# Fitting a minibinder to the strands of a DUF2147 protein

A tryptophan stands out on the strands of this DUF2147 domain-containing protein, its broad ring offering both a hydrophobic surface and a hydrogen bond donor. Around it lie a second tryptophan, an isoleucine and several charged side chains. Here a 72-residue minibinder is mutated against that site.

Target sequence: MLLGTAILFLSFPAGAKSNSPAGSWKTIDDKTGEPKGVVEIWEEKGVLYGKIIETVEKPKDGKPKICDKCEGALKNAPILGLRIIWNLKKDGSEWNGGWILDPDNGKIYRAKMSLLNDGSELEVRGYIGFSFIGRSQVWKRVE

Starting binder: MEEDKMVLLGSNGDTVLVEVTLDGKKYDIAAEKDEDGKLSLLSIWPAPNYPDQNLEEAKEEIKEFIEEVNAQ

Computed backbone of the complex, before any changes:
């Protein structure tokens, strides 16, 4: 018998497939295909949000890496902890209607997400307006 | 209580993502900027950690706030 700790209700089961993008995801660099960091996605009242919780690149000279291309409140914000995903809602088999920020260029894009491989992978698409010229990545769930 | 305000979160072309503080509550909105810099609301949702909001009522208040800002 587990001791019934409430902590177990606050996390996703290890190794279990999930029907939601909520959780932690390993990301890649679009240009190199190399690991870039980890994004945490969470849900509040049916809406998904996301932030960067790990980066592969280390701080230089004791200074955190910043989003120097971001605008407004996010200009020069540390990359670690940067909120990059807004307002995704489930729509059939996808999550859409939201936005993703690309910290490399500081621009927002409309976002769509779909679960792949029984929930172990997440297809993330960023696009502008009605253009089908978009970027697509596949993120891997942190086990 | 925090002052009512709008804070830019990001943009791409004429589309902007803005955090709105109104009556001590925060909302994330997407808006479109016209040639004169005036904003029109595209979508609204609650900011993280500000649950249990009536978005239909908030939408009307936010539109009014946008009109006030546009008039400046």

All structures and binding outcomes below are computed predictions, and none comes from an experiment. In each round, a script mutates the running best, and the mutations carry forward only if the prediction improves.

At the start, the binder's first strand forms backbone hydrogen bonds with target Ala73 and Ile108. Its second, third and fourth strands meet target Trp86 and Trp99, and a loop reaches target Glu44, Lys45 and Tyr49.

## The face over the tryptophans

Round 1. With L8K/A30F, is the binder predicted to hold the target more firmly?

Result: No, far less firmly. On the binder's first strand, Lys8 trades leucine's contact with target Gly72 for a salt bridge to Glu71. On its third, Phe30 reaches target Trp86, Trp99 and Ile108, where alanine meets only Trp99. However, binder Trp45 loses target Trp99, and the binder's loop gives up contacts with target Glu44 and Lys45. Those losses may outweigh the gains, though neither mutation can be blamed alone.

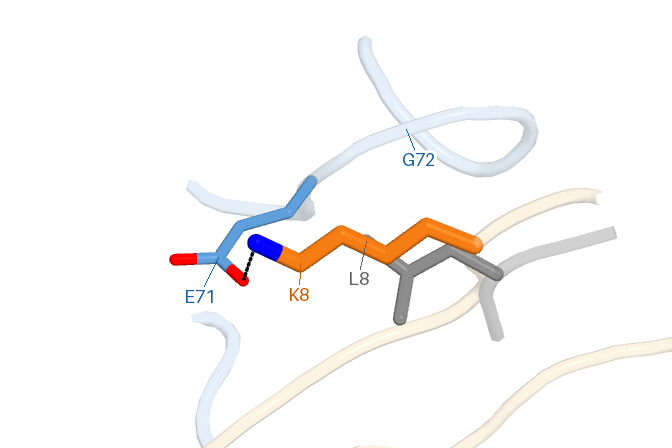
L8K beside target Glu71 and Gly72, with the old side chain gray, the new one orange and target residues blue. Here and below, any dashes link polar atoms that lie close in one sampled model; the text goes by what most predictions agree on, which may be fewer bonds.

Round 2. Should we expect W45I to boost binding?

Result: No, expect a decline. Trp45, on the binder's fourth strand, lies against target Tyr49, Trp86, Asn87 and Trp99. Isoleucine keeps only Trp86 and Asn87, probably because it is too small to span the same surface.

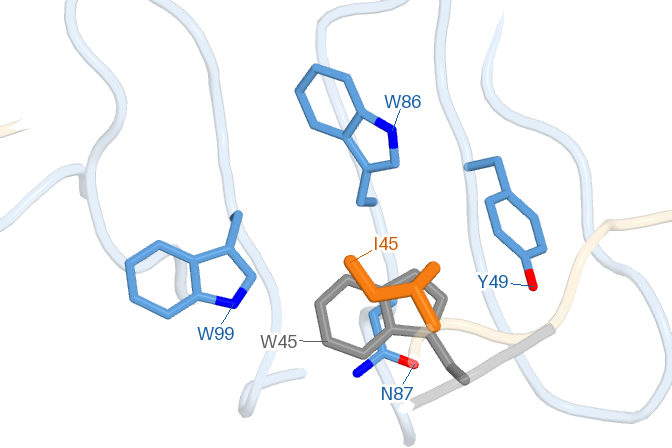
W45I with target Tyr49, Trp86, Asn87 and Trp99.

Round 3. Up, down or flat: where does L17G/A47V send predicted binding?

Result: Sharply down. The variant has no dependable bound structure. In the running best, second-strand Leu17 nestles among target Trp86, Trp99 and Ile108, while the binder's loop residue Ala47 only grazes target Glu44 and Tyr49. Glycine plausibly leaves a hole over the hydrophobic patch, although the valine may contribute.

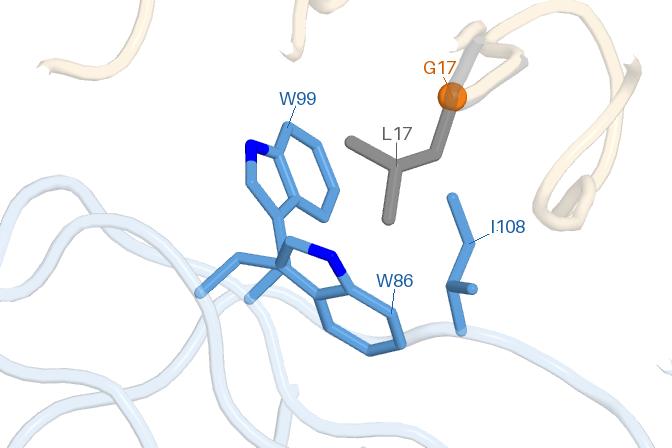
L17G laid onto the earlier design's pose, with target Trp86, Trp99 and Ile108.

Round 4. Is the interaction likely to be reinforced by L9E/L17F?

Result: No, it is predicted to be badly undermined. Again the binder cannot be placed with confidence. Its first-strand Leu9 lightly brushes target Glu71, Ala73, Leu74 and Trp86, so glutamate would bring a negative charge near an acid and nonpolar groups. Phenylalanine at binder position 17 is hydrophobic but may be too bulky. Either could be responsible.

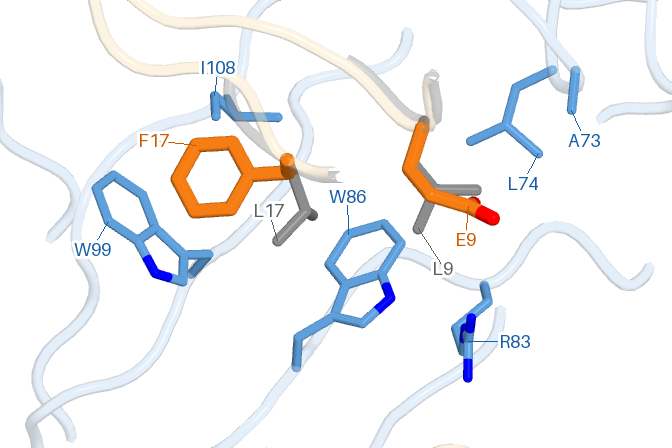
L9E/L17F laid onto the earlier design's pose, with target Ala73, Leu74, Arg83, Trp86, Trp99 and Ile108.

## The first strand and target Ile108

Round 5. Does G10A do anything to predicted binding at all?

Result: Yes, it strengthens it, and G10A enters the running best. Binder Gly10 hardly reaches target Glu71 and Ile108, whereas alanine's methyl group rests on Ile108, probably filling a small gap. Binder Leu42 also gains contact with target Trp99. The improvement comes despite losses elsewhere, including binder Val7 against target Ala73.

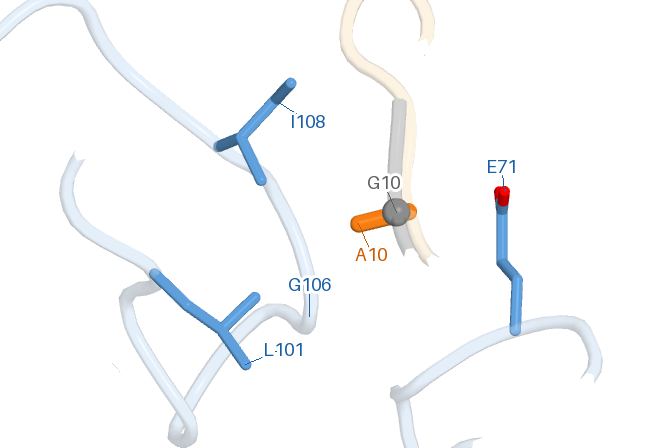
G10A with target Glu71, Leu101, Gly106 and Ile108.

Round 6. With N12F, does the modelled binder hold on more firmly?

Result: No, much less firmly. Binder Asn12 sits against target Lys107 and Ile108 and hydrogen bonds to the Ile108 backbone. Phenylalanine's side chain cannot make that bond and needs more room, which may be why no reliable binding arrangement emerges.

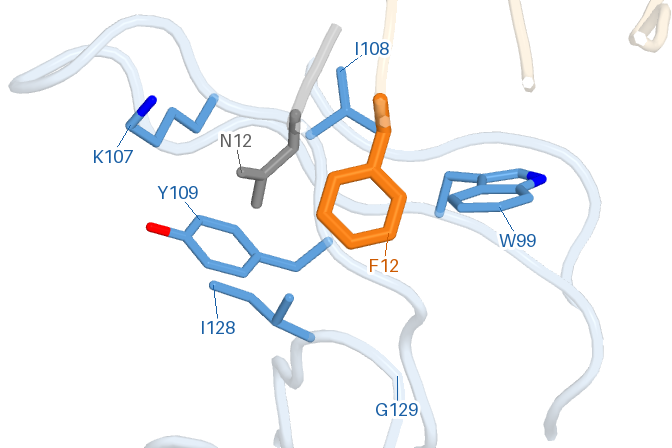
N12F with target Trp99, Lys107, Ile108, Tyr109 and Ile128.

Round 7. Should we expect a boost from L8F/S11T?

Result: No, expect a steep decline. Both binder positions keep their backbone hydrogen bonds, but Thr11 lacks serine's hydrogen bond to target Glu71, and Phe8 lacks leucine's packing against that same residue. The binder's loop gains contacts while its Leu42 leaves target Trp99. A looser hold on Glu71 is a possible cause, involving either mutation or both.

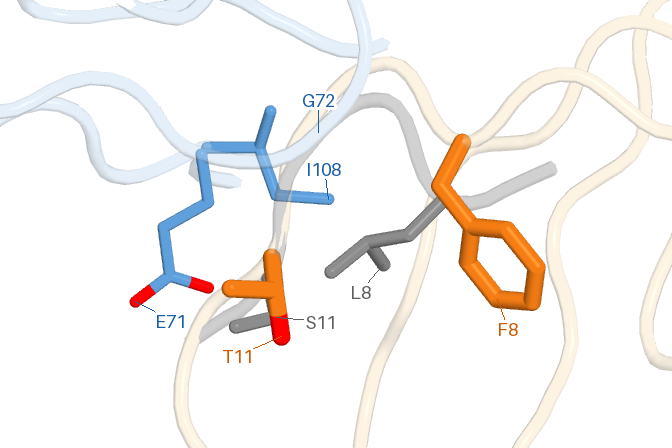
L8F/S11T with target Glu71, Gly72 and Ile108.

## The charged rim and the hydrophobic centre

Round 8. Up, down or flat: how does D14E/S43E affect computed binding?

Result: Up, and both mutations join the running best. On the binder's fourth strand, Glu43 keeps serine's hydrogen bond to target Trp99 and adds a salt bridge to Arg110. Binder loop position 14 makes no lasting contact before or after. The new charge pair is a likely explanation, although it is not tested separately. Meanwhile, binder Ser11 and Asn12 lose their side-chain hydrogen bonds to the target.

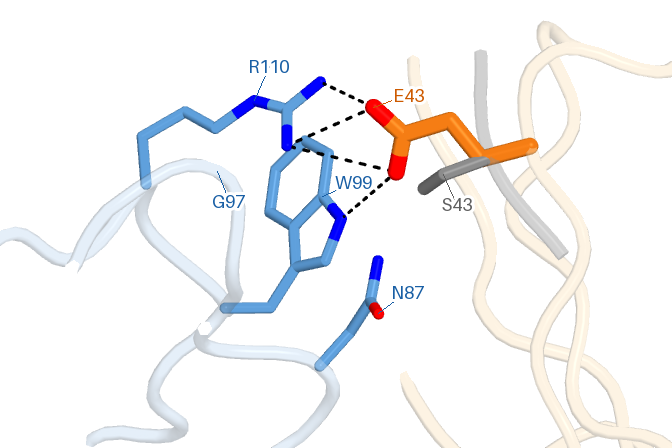
S43E with target Asn87, Gly97, Trp99 and Arg110.

Round 9. Is A10L likely to reinforce the interaction?

Result: No, the prediction is that it greatly undermines it. Binder Ala10 now only skims target Trp86, Leu101 and Ile108. Leucine presses against these and also target Cys70 and Leu74, so the contacts alone do not explain the drop. Perhaps a space that accepts a methyl group is crowded by leucine.

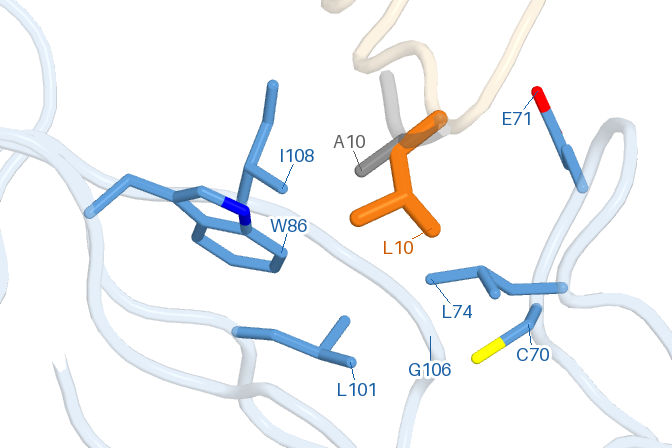
A10L with target Cys70, Leu74, Trp86, Leu101 and Ile108.

Round 10. Does L17E/E43Q change predicted binding at all?

Result: Yes, it weakens it severely. No trustworthy complex is found. Binder Glu17 would put a charge against target Trp86, Trp99 and Ile108, where shedding its water should be costly. Binder Gln43, being neutral, cannot keep the salt bridge to target Arg110. Both changes could hurt.

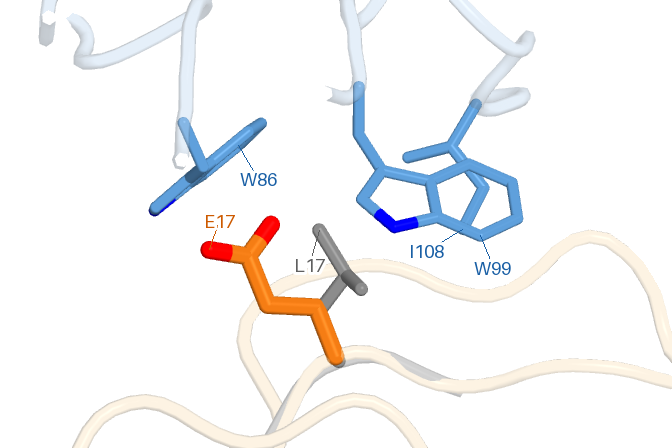
L17E laid onto the earlier design's pose, with target Trp86, Trp99 and Ile108.

Round 11. Given S11K/L42E, is the binder expected to grip more firmly?

Result: Yes, more firmly, and the pair is carried forward. Binder Lys11 lies against target Glu71, without serine's backbone hydrogen bond to target Ile108. On the binder's fourth strand, Leu42 has no stable partner by this stage, but Glu42 hydrogen bonds to target Asn87 and forms a salt bridge with Arg110.

The whole binder shifts. Its Val7 and Leu9 settle on target Ala73 and Leu74, its Glu43 lets go of target Arg110, and its Trp45 leaves target Trp86 and Asn87. The gain may come from either mutation or from the new seating.

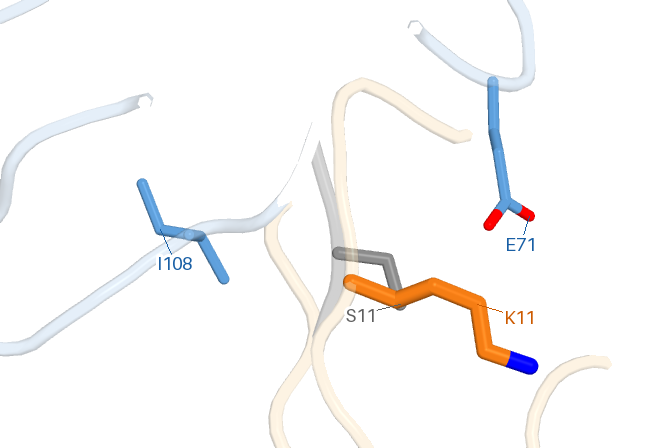
S11K with target Glu71 and Ile108.

## Across the sheet, from target Trp99 to the Glu71 loop

Round 12. Should we expect T15I/A30L to boost binding?

Result: No, expect a large decline. Ile15 and Leu30, on the binder's second and third strands, touch target Trp99 as their predecessors do. But the binder moves, and its Leu17 and Glu32 lose that ring, even as salt bridges form with target Glu71, Arg83 and Arg110. The enlarged side chains may together push their neighbours off the tryptophan.

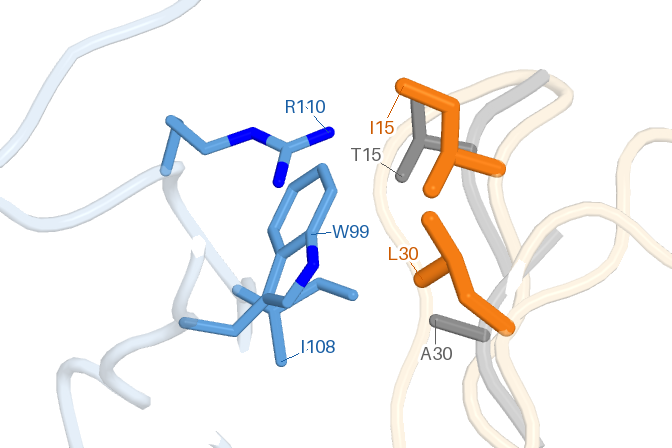
T15I/A30L with target Trp99, Ile108 and Arg110.

Round 13. Up, down or flat: what is predicted for L17N/E32G?

Result: Far down. The variant's placement on the target is uncertain. Binder Asn17 would face the hydrophobic patch with a polar amide, and glycine removes the third-strand Glu32 side chain that leans on target Trp99 and pairs with Arg110. Every replacement of binder Leu17 so far fares badly, though each comes with a second mutation.

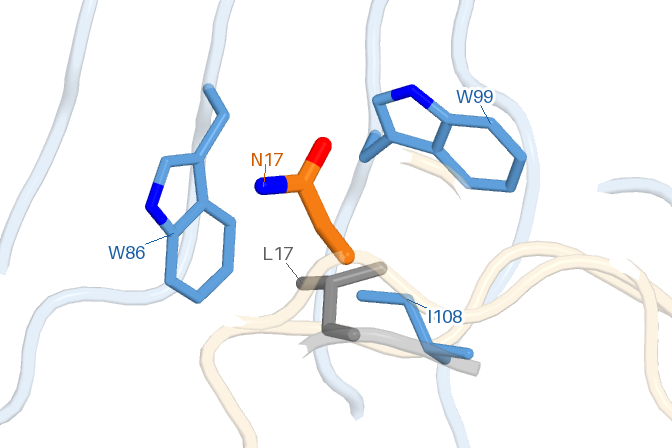
L17N laid onto the earlier design's pose, with target Trp86, Trp99 and Ile108.

Round 14. Is the interaction likely to be reinforced by L8F/A30L?

Result: No, it is expected to be heavily undermined. Binder Phe8 keeps leucine's contacts and adds target Glu71, while binder Leu30 stays on target Trp99. The binder shifts and gains salt bridges, but its Val7, Leu9 and Leu17 come away from target Ala73, Leu74 and Trp99, respectively. The added charge pairs seem a poor exchange for that packing.

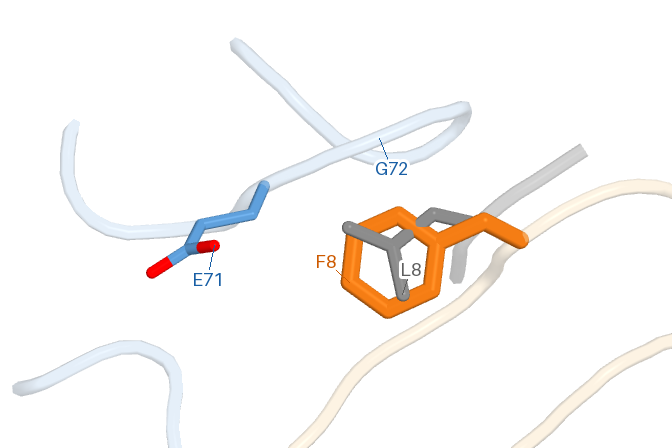
L8F with target Glu71 and Gly72.

Round 15. Does L8F/N49G do anything to modelled binding?

Result: Yes, it weakens it. Binder Phe8 again adds contact with target Glu71. In the binder's loop, Gly49 makes a backbone hydrogen bond to target Glu44, where asparagine has no consistent contact. Yet the binder shifts, and its Val7 and Leu9 again lose target Ala73 and Leu74. The repetition suggests that Phe8 unsettles the first strand, though it is not tested alone.

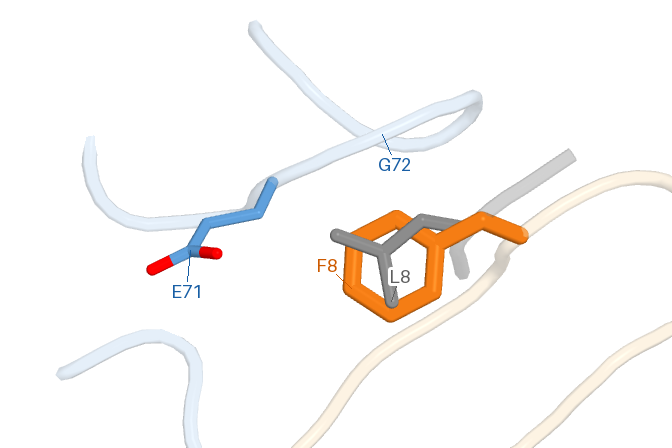
L8F beside target Glu71 and Gly72.

Round 16. With A30L alone, is the binder predicted to hold on more firmly?

Result: No, about as firmly as before, so the running best keeps Ala30. Leucine meets target Trp99 as alanine does, while binder Leu17 loses target Trp99 and Ile108, and binder Glu42 loses its salt bridge to target Arg110. The contacts do not explain why this costs so little. The result does implicate T15I and L8F in the drops of rounds 12 and 14, at least when combined with A30L.

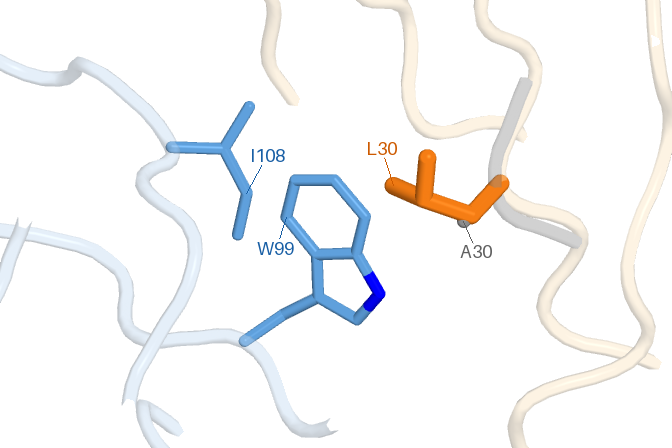
A30L with target Trp99 and Ile108.

Round 17. Should we expect a boost from A10F/E43S?

Result: No, expect a major decline. No convincing bound arrangement appears. In the running best, binder Ala10 rests on target Ile108, while binder Glu43 only grazes target Asn87. Given the outcome of A10L, crowding by phenylalanine is the likelier cause, but E43S cannot be excluded.

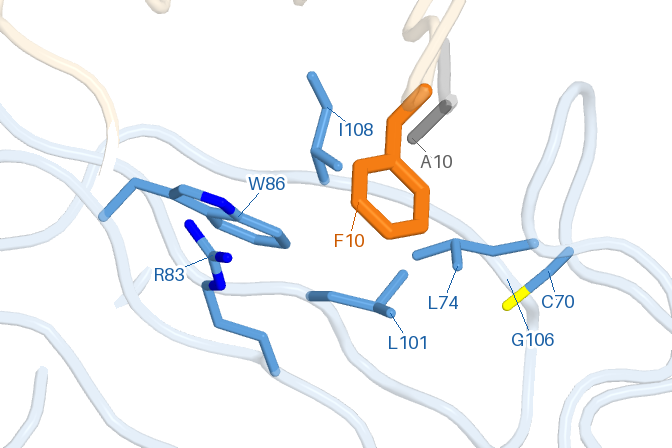
A10F with target Cys70, Leu74, Trp86, Leu101 and Ile108.

## The whole interface

The overall best is the design from round 11, carrying G10A/S11K/D14E/L42E/S43E. It is predicted to bind far better than the starting binder, and its interface is modelled with confidence.

Final binder: MEEDKMVLLAKNGETVLVEVTLDGKKYDIAAEKDEDGKLSLEEIWPAPNYPDQNLEEAKEEIKEFIEEVNAQ

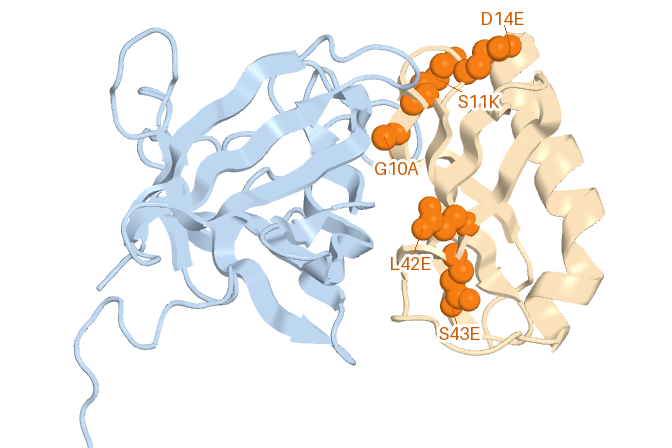
The final complex, with the target pale blue, the binder pale orange and side chains that differ from the start as orange spheres.

The predictions favor a closely fitted hydrophobic centre over target Trp86, Trp99 and Ile108. Binder Leu17 meets this whole patch, supported by Thr15, Ala30 and Ile44. Alanine beats both glycine and leucine at binder position 10, while position 30 tolerates leucine without gain. The binder's broad Trp45, preferred to isoleucine in the starting design, ends up against target Tyr49 and Arg83, with a hydrogen bond to Glu44.

Around that centre, they favor matched polar groups: binder Glu32 and Glu42 pair with target Arg110, binder Asp28 hydrogen bonds to target Trp86, and binder Asn12 to the backbone of target Ile108. The binder's Val7, Leu8, Leu9 and Lys11 line the target loop from Glu71 to Leu74.

The predictions argue against bulky side chains at binder position 10 and phenylalanine at 12. On the less direct evidence of paired mutations, they also discourage replacing binder Leu17, or placing phenylalanine at 8 or isoleucine at 15. An added contact appears to be worth little here when it pulls the binder's existing hydrophobic packing apart.